The binder covers a patch where helical surface meets two loops and a stretch of strand, offering a mix of acidic side chains, hydrophobic side chains and exposed backbone. The patch belongs to an HTH arsR-type domain-containing protein from the Parcubacteria group.

Target sequence: MQKLEKAFKALANTKRLQIIRFLLKNKGMSVGEIAEEIETSLKSTSKHLLTLYHAEFLEKDRVHGLTLYNLSGNLGDVERMAVNSIQKHKG

The binder is an antibody Fv, with its heavy chain (HC) and light chain (LC) each numbered sequentially.

Starting design: VH: EVQLQESGPGLVKPSETLSLTCTVSGFSVALFVFSWVRQPPGKGLEWLGVMFAEGNTEYNSVFKSRLTISKDNSKNQVSLKLSSVTAADTAVYYCARLHAPGLEFAYWGQGTLVTVSS VL: DIVLTQSPDSLAVSLGERATINCRASESVEYDGETLLHWFQQKPGQPPKLLIYRASNRASGIPDRFSGSGSRTDFTLTISSLQAEDVAVYYCHQNKKPPSTFGGGTKVEIK

The predicted pose of the binder on its target:
């Protein structure tokens, strides 16, 4: 139940939904590029990314000293359904 | 709208410190990754180092002992200092913004020539 | 360090003809299925201009006569029909691992 609660709480934020939508279309994005897309500070974006990462929506890799974020390739059923809903949302 | 502009002295004496500033407009230096790249006259491009959004740096080992890259988020500037210069450091110096995920330099300043001569 | 070797050092091509530039890396420039090898054009007195990123993707505003191909260690930039404005020096560049390195450049001229 705690893992499921984390997933729903992670999705309960407009900026985090925007991050997921952005990463559906863009692989390997840095915190700065994500911050520019969702129009918020580096600090706030980092917190959103950590929230999504700890809820297992994201993976991260370090390339040439830069942390790059992707959607997880191993999403659970609830997470996959949520991501599919975000992908289909027209707005 | 997105612009990078290098500035600094055009002439530096041997053994002194070369100091350059890259002034950024159209976006925040705090959000992005910047590199300094130089080009000696008639020669190829040399990567010097990188300033990450979080404020950490990484330097080309050839220059590491003489090189400092810094930034000032309030002035939207990235700066370069290269100490103990010689004639071999004569070059056009560029700042460039890195783009993920390919880690390509998509935006470049116009460059500034620095000549090391007595 | 990843060494990028360009060939030829210079190339003279008639207007409208094909120009081919090669870049060989001393080790693979691939990371996680992405190729971190890029091509730049530089004209006298100007900064480098991104032409091709990740081996084969044209940058915004680049004419379709420019194309890139290759993988791992062997890469090619092709100009299918050389125009007068394509006279420049061309560089390959890798950013897979530090130090970021450039090829030695290929000067393209009109024959």
């Amino acid at each position: 139940m705690q893992k499921l609660e984390k997933a729903f709480k992670a999705l309960a934020n407009t900026k985090r939904l925007q991050i997921i939508r952005f990463l559906l279309k863009n692989k390997g994005m840095s915190v700065g590029e994500i911050a520019e897309e969702i129009e918020t500070s580096l600090k706030s974006t980092s917190k959103h990314l950590l929230t999504l990462y700890h809820a297992e929506f994201l993976e991260k890799d370090r390339v040439h000293g830069l942390t790059l974020y992707n959607l997880s390739g191993n999403l659970g059923d609830v997470e996959r359904m949520a991501v599919n809903s975000i992908q289909k949302h027209k707005g | 709208e997105v612009q990078l502009q290098e500035s600094g002295p055009g002439l530096v004496k041997p053994s002194e410190t070369l100091s350059l500033t890259c002034t950024v407009s159209g976006f925040s230096v705090a959000l992005f990754v910047f590199s300094w790249v130089r080009q000696p006259p008639g020669k190829g491009l040399e990567w010097l180092g990188v300033m990450f959004a979080e404020g950490n740096t990484e330097y080309n080992s050839v220059f590491k002992s003489r090189l400092t890259i810094s930034k000032d988020n309030s002035k939207n500037q990235v700066s370069l200092k290269l100490s103990s210069v010689t004639a071999a450091d004569t070059a056009v110096y560029y700042c460039a913004r890195l783009h993920a995920p390919g880690l390509e330099f998509a935006y470049w300043g116009q460059g500034t020539l620095v000549t090391v001569s007595s | 360090d990843i060494v990028l070797t360009q060939s030829p050092d210079s190339l003279a091509v008639s207007l409208g003809e094909r120009a081919t530039i090669n870049c060989r890396a001393s080790e693979s420039v691939e990371y996680d299925g992405e190729t971190l090898l890029h091509w730049f054009q530089q004209k006298p007195g100007q900064p480098p201009k991104l032409l091709i990123y990740r081996a084969s993707n044209r940058a915004s505003g680049i004419p379709d006569r420019f194309s890139g191909s290759g993988s791992r260690t062997d890469f090619t930039l092709t100009i299918s029909s050389l125009q007068a404005e394509d006279v420049a020096v061309y560089y390959c560049h890798q950013n897979k691992k530090p130090p970021s390195t450039f090829g030695g450049g290929t000067k393209v001229e009109i024959k």

Every structure and binding effect here is predicted by computer, with none measured. Each variant is built on the best design so far, the incumbent, and compared with it.

## Variant 1: HC A30P, E54D, E58D

The sequence containing HC A30P, E54D and E58D is predicted to bind more loosely, so the starting design stays. HC Ala30, Glu54 and Glu58 only graze target Leu42, Val31 and His64, respectively. Proline restricts the backbone and aspartate shortens each acid's reach, but the variant cannot be placed reliably, leaving the cause open.

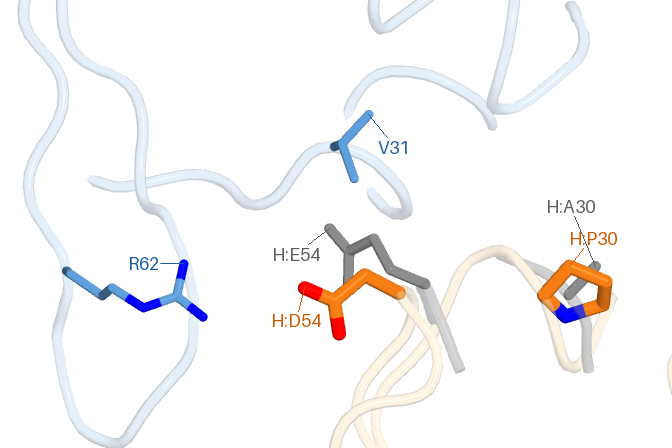
HC E54D and A30P, laid onto the earlier pose near target Val31 and Arg62, with old side chains gray, new ones orange and target residues blue. Only one of the repeated predictions is pictured each time, with dashes for its possible hydrogen bonds; the discussion ignores those that don't recur across predictions.

## Variant 2: HC F52Y, H99R, P101R; LC V29L

The binder with HC F52Y, H99R and P101R plus LC V29L is predicted to outbind the incumbent, and all four swaps carry forward. HC Arg101 lies against target Lys27 and Gly28, as proline did, while HC Arg99, like histidine, skims target Glu33. HC Tyr52 trades packing on target Gly65 and Leu66 for a light touch on His64. LC position 29 makes no lasting contact either way. Positive charge near Glu33 may help, but no swap is isolated.

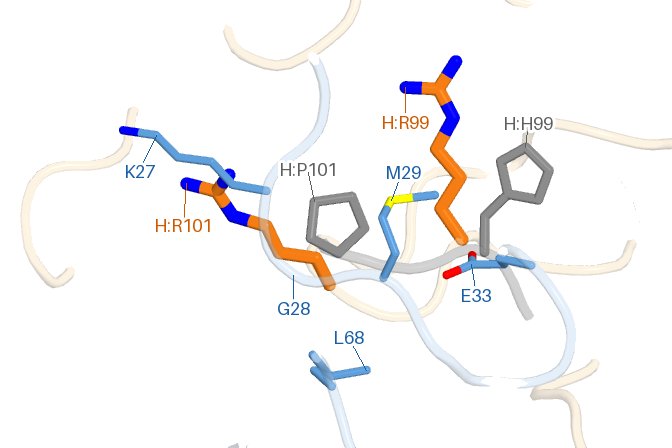
HC P101R and H99R beside target Lys27, Gly28, Met29, Glu33 and Leu68.

## Variant 3: HC F105P

HC F105P likely leaves complex formation about the same and is not kept. Neither side chain steadily engages the target, which may explain why so different a residue is tolerated.

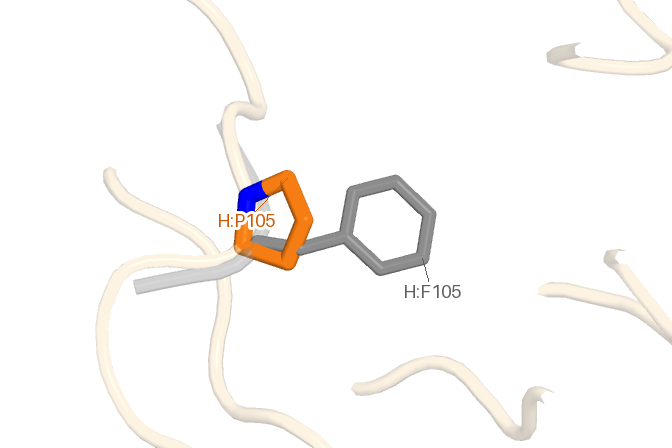
HC F105P, with no target residue close enough to draw.

## Variant 4: HC F27A, L31R, R101I

The binder bearing HC F27A, L31R and R101I is predicted to underperform the incumbent by a wide margin and is dropped. In the incumbent, HC Phe27 brushes target Glu36, HC Leu31 rests on target Leu42, and HC Arg101 covers target Lys27 and Gly28. The variant has no dependable pose. A charge beside hydrophobic Leu42 could be costly, as could losing a ring that may support the binder's loop.

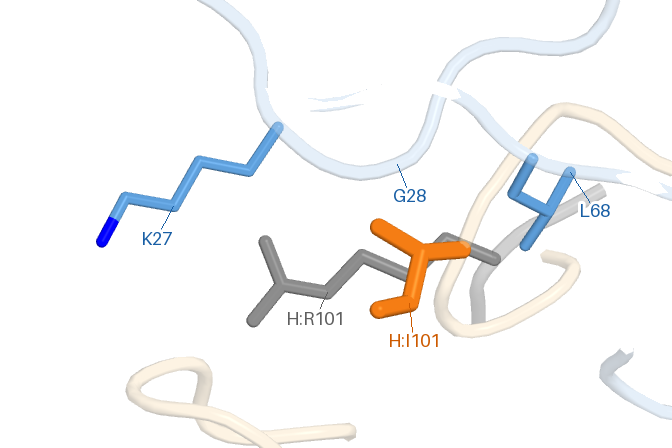
HC R101I beside target Lys27, Gly28 and Leu68.

## Variant 5: HC F27V, F32L, R101Y

Introducing HC F27V, F32L and R101Y is expected to lower binding, so the incumbent stands. Besides changing HC Phe27 and Arg101 again, this removes the HC Phe32 ring from target Gly32 and Glu33. Glycine leaves helix backbone exposed, which a flat ring may cover better than leucine, though the new contacts cannot be modelled with confidence.

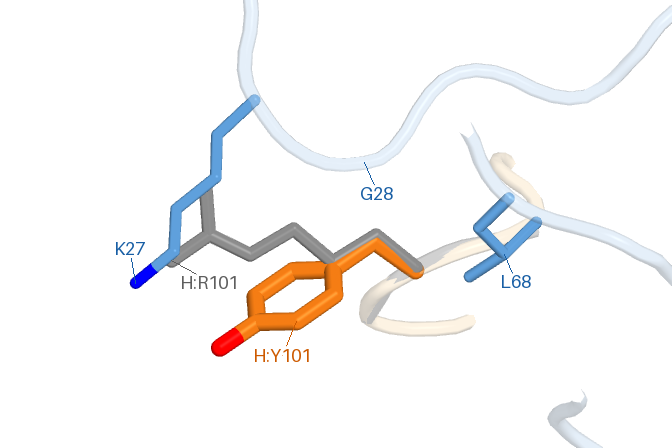
HC R101Y beside target Lys27, Gly28 and Leu68.

## Variant 6: HC L31Y, A106Q

The sequence containing HC L31Y and A106Q is predicted to bind more tightly and becomes the incumbent. Where HC Leu31 reached only target Leu42, the larger tyrosine also reaches target Val31. HC position 106 holds no steady contact before or after. Wider hydrophobic coverage may contribute here, but the paired swaps do not establish that.

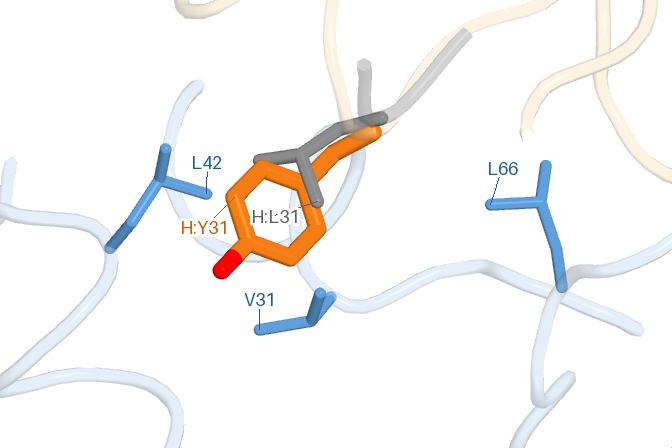
HC L31Y beside target Val31, Leu42 and Leu66.

## Variant 7: HC Y31F, Y52W, A100P, Y107G

The binder with HC Y31F, Y52W, A100P and Y107G falls short of the incumbent in predicted binding and is set aside. HC Ala100 makes backbone hydrogen bonds to target Glu33 and His64. Proline, which has no amide hydrogen to donate, instead lies against target Leu66 and Leu68. HC Phe31 loses target Val31, HC Gly107 loses a faint touch on target Glu36, and HC Leu103 leaves target His64.

In return, HC Trp52 adds target Val63 to its His64 contact, and HC Arg99 gains a salt bridge to target Glu33. The lost backbone bonds may outweigh these gains, although any of the swaps could contribute.

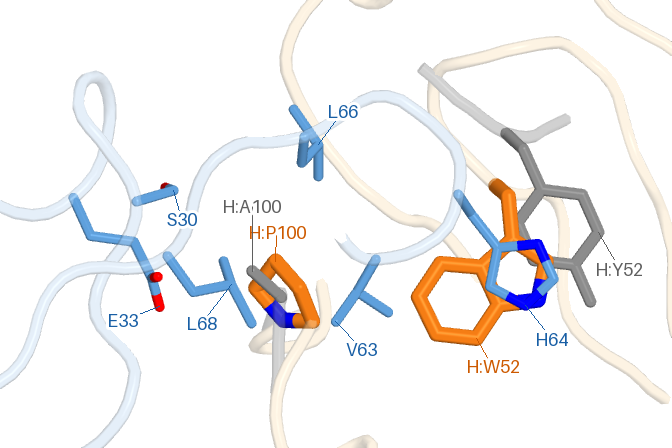
HC A100P and Y52W among target Ser30, Glu33, Val63, His64, Leu66 and Leu68.

## Variant 8: HC V33I

HC V33I likely favors complex formation and carries forward. Valine hardly reaches target Leu66, whereas isoleucine, one carbon larger, settles against it. This lone swap earns the credit, probably by filling a small hydrophobic gap.

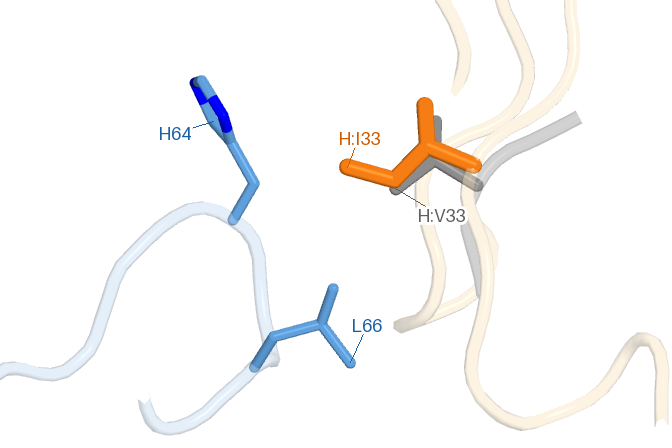
HC V33I beside target His64 and Leu66.

## Variant 9: HC E58D

The binder bearing HC E58D is predicted to perform like the incumbent, which stays. The charge is unchanged and neither acid holds a target contact, so shortening the side chain seems to matter little.

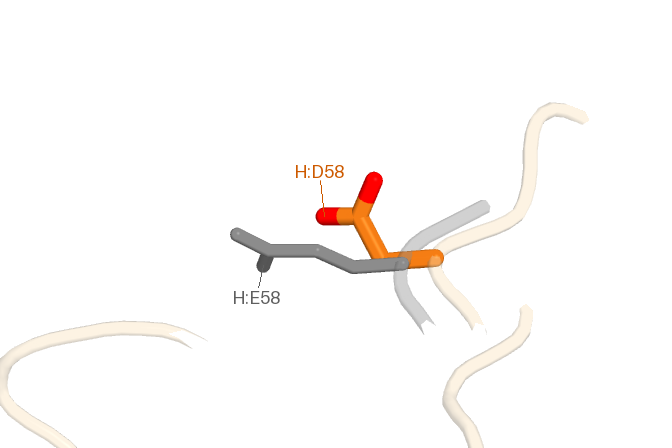
HC E58D, with no target residue near enough to show.

## Variant 10: HC Y52R, R97W, L103F

Introducing HC Y52R, R97W and L103F is expected to lower binding sharply, and none is kept. In the incumbent, HC Tyr52 and Leu103 both press on target His64, while HC Arg97 forms a salt bridge with target Glu36. Tryptophan cannot replace that charge pair, and the other swaps may upset the fit around His64. Without a trustworthy pose for the variant, both remain inferences.

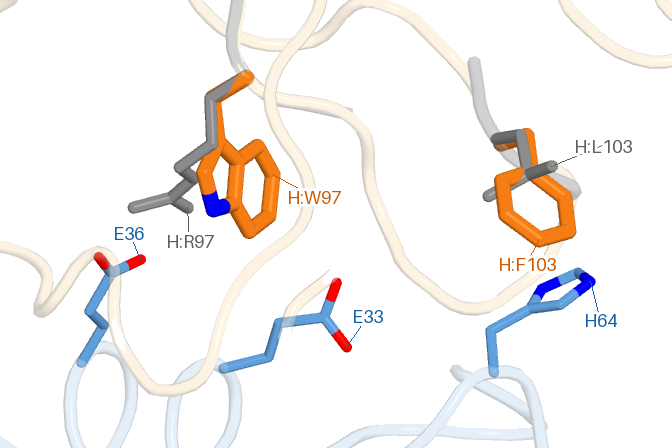
HC R97W and L103F, laid onto the earlier pose near target Glu33, Glu36 and His64.

## Variant 11: HC E54D

The sequence containing HC E54D is predicted to bind more tightly and takes over as incumbent. Both acids sit against target Gly65, so the contacts do not explain the gain. With E54D helpful and E58D neutral on their own, HC A30P becomes the main suspect in variant 1, though the surrounding sequence has since changed.

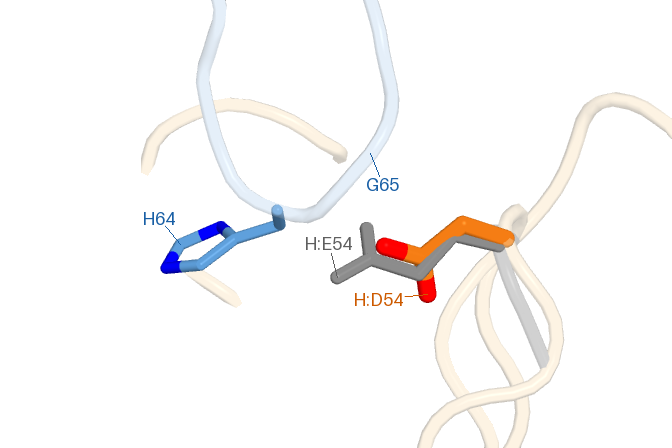
HC E54D beside target His64 and Gly65.

## Variant 12: HC G102T; LC E30Y, Y31K

The binder with HC G102T plus LC E30Y and Y31K is predicted to outbind the incumbent, and all three carry forward. None of these positions steadily touches the target before or after. Elsewhere, HC Tyr31 picks up target Val31 again, HC Ala53 gains a backbone-to-backbone hydrogen bond with target His64, and HC Arg99 bonds to the backbone of target Lys27. The benefit appears indirect, perhaps through altered loop shape.

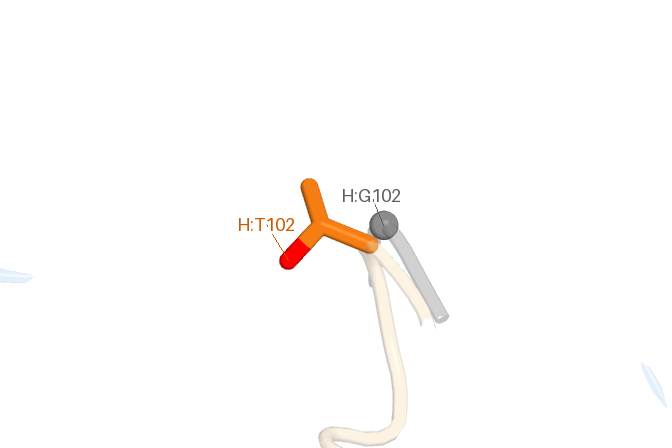
HC G102T, with no target residue within drawing range.

## Variant 13: HC A53T, A100T

Together, HC A53T and A100T likely disfavor complex formation, so both alanines stay. HC Thr100 keeps the backbone bond to target Glu33, adds another hydrogen bond to it, and meets target Ser30, Leu66 and Leu68. HC Thr53 retains target Leu66 but loses Gly65 and the backbone bond with His64. HC Tyr31 also leaves target Val31, HC Asp54 leaves target Gly65, and HC Arg99 loses its salt bridge to target Glu33. The branched threonines may gain local contact at the expense of the overall fit.

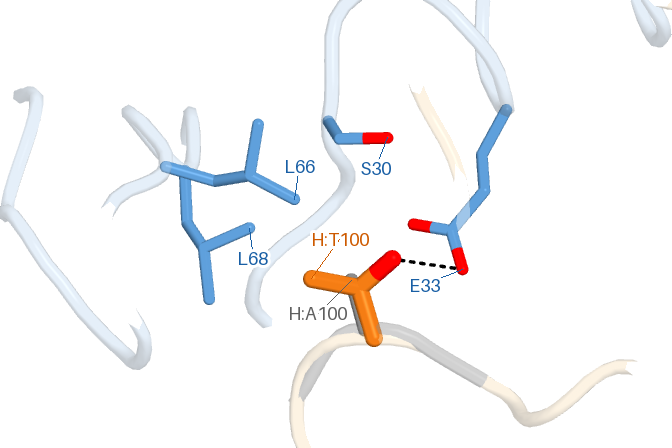
HC A100T beside target Ser30, Glu33, Leu66 and Leu68.

## Variant 14: HC S28T, Y31N

The binder bearing HC S28T and Y31N is predicted to match the incumbent and is not adopted. HC position 28 grazes target Leu42 either way. HC Asn31 keeps target Leu42 but gives up target Val31, suggesting that neither the ring nor its extra reach is essential in this design.

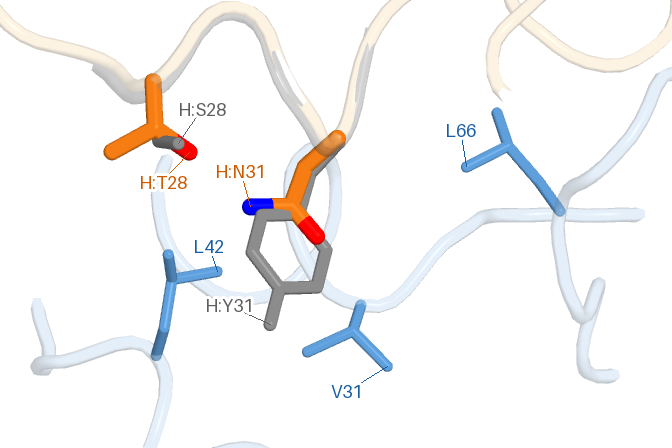
HC Y31N and S28T beside target Val31, Leu42 and Leu66.

## Variant 15: HC R101Y

Introducing HC R101Y is expected to leave binding intact, and the incumbent stays. Tyrosine preserves the packing against target Lys27, Gly28 and Leu68 but loses arginine's hydrogen bond to the Lys27 backbone. The salt bridge from HC Arg99 to target Glu33 also goes. Packing therefore seems to matter more than charge at HC position 101, which points toward HC F27V or F32L as the trouble in variant 5.

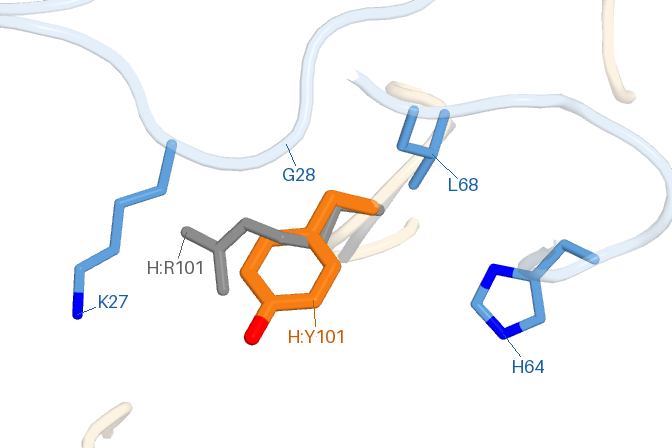
HC R101Y beside target Lys27, Gly28, His64 and Leu68.

## What the target wants

Variant 12 is the overall best, with a confidently modelled interface and far better predicted binding than the start. It carries HC L31Y, V33I, F52Y, E54D, H99R, P101R, G102T and A106Q, with LC V29L, E30Y and Y31K.

Final design: VH: EVQLQESGPGLVKPSETLSLTCTVSGFSVAYFIFSWVRQPPGKGLEWLGVMYADGNTEYNSVFKSRLTISKDNSKNQVSLKLSSVTAADTAVYYCARLRARTLEFQYWGQGTLVTVSS VL: DIVLTQSPDSLAVSLGERATINCRASESLYKDGETLLHWFQQKPGQPPKLLIYRASNRASGIPDRFSGSGSRTDFTLTISSLQAEDVAVYYCHQNKKPPSTFGGGTKVEIK

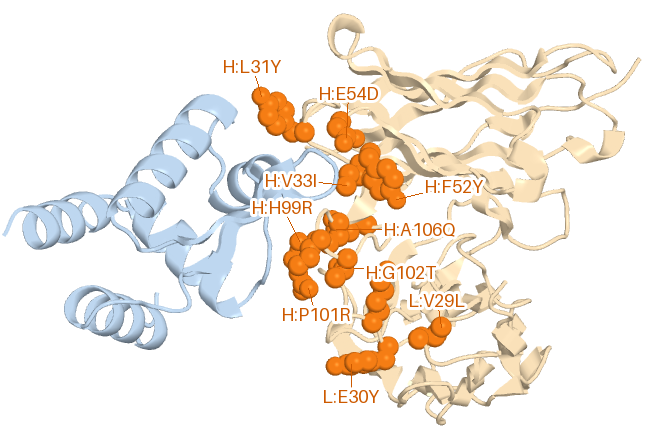
The whole final complex, with the target pale blue, the binder pale orange and side chains that differ from the start as orange spheres.

The predictions favor an interface carried by the heavy chain. The clearest preferences are isoleucine at HC 33 against target Leu66 and aspartate at HC 54 beside target Gly65. Grouped swaps give less direct support for HC Phe32 over target Gly32, HC Tyr52 against target His64, and HC Arg97 and Arg99 opposite target Glu36 and Glu33, although that last salt bridge appears dispensable. There is more freedom at HC 31, where tyrosine or asparagine meets target Leu42, and at HC 101, where arginine or tyrosine covers target Lys27 and Gly28.

The predictions also favor small alanines at HC 53 and 100, whose backbones bond to target His64 and Glu33. Judging from combined swaps, they discourage enlarging those alanines, replacing HC Arg97, removing the rings at HC 27 and 32, or placing proline at HC 30 or arginine at HC 31.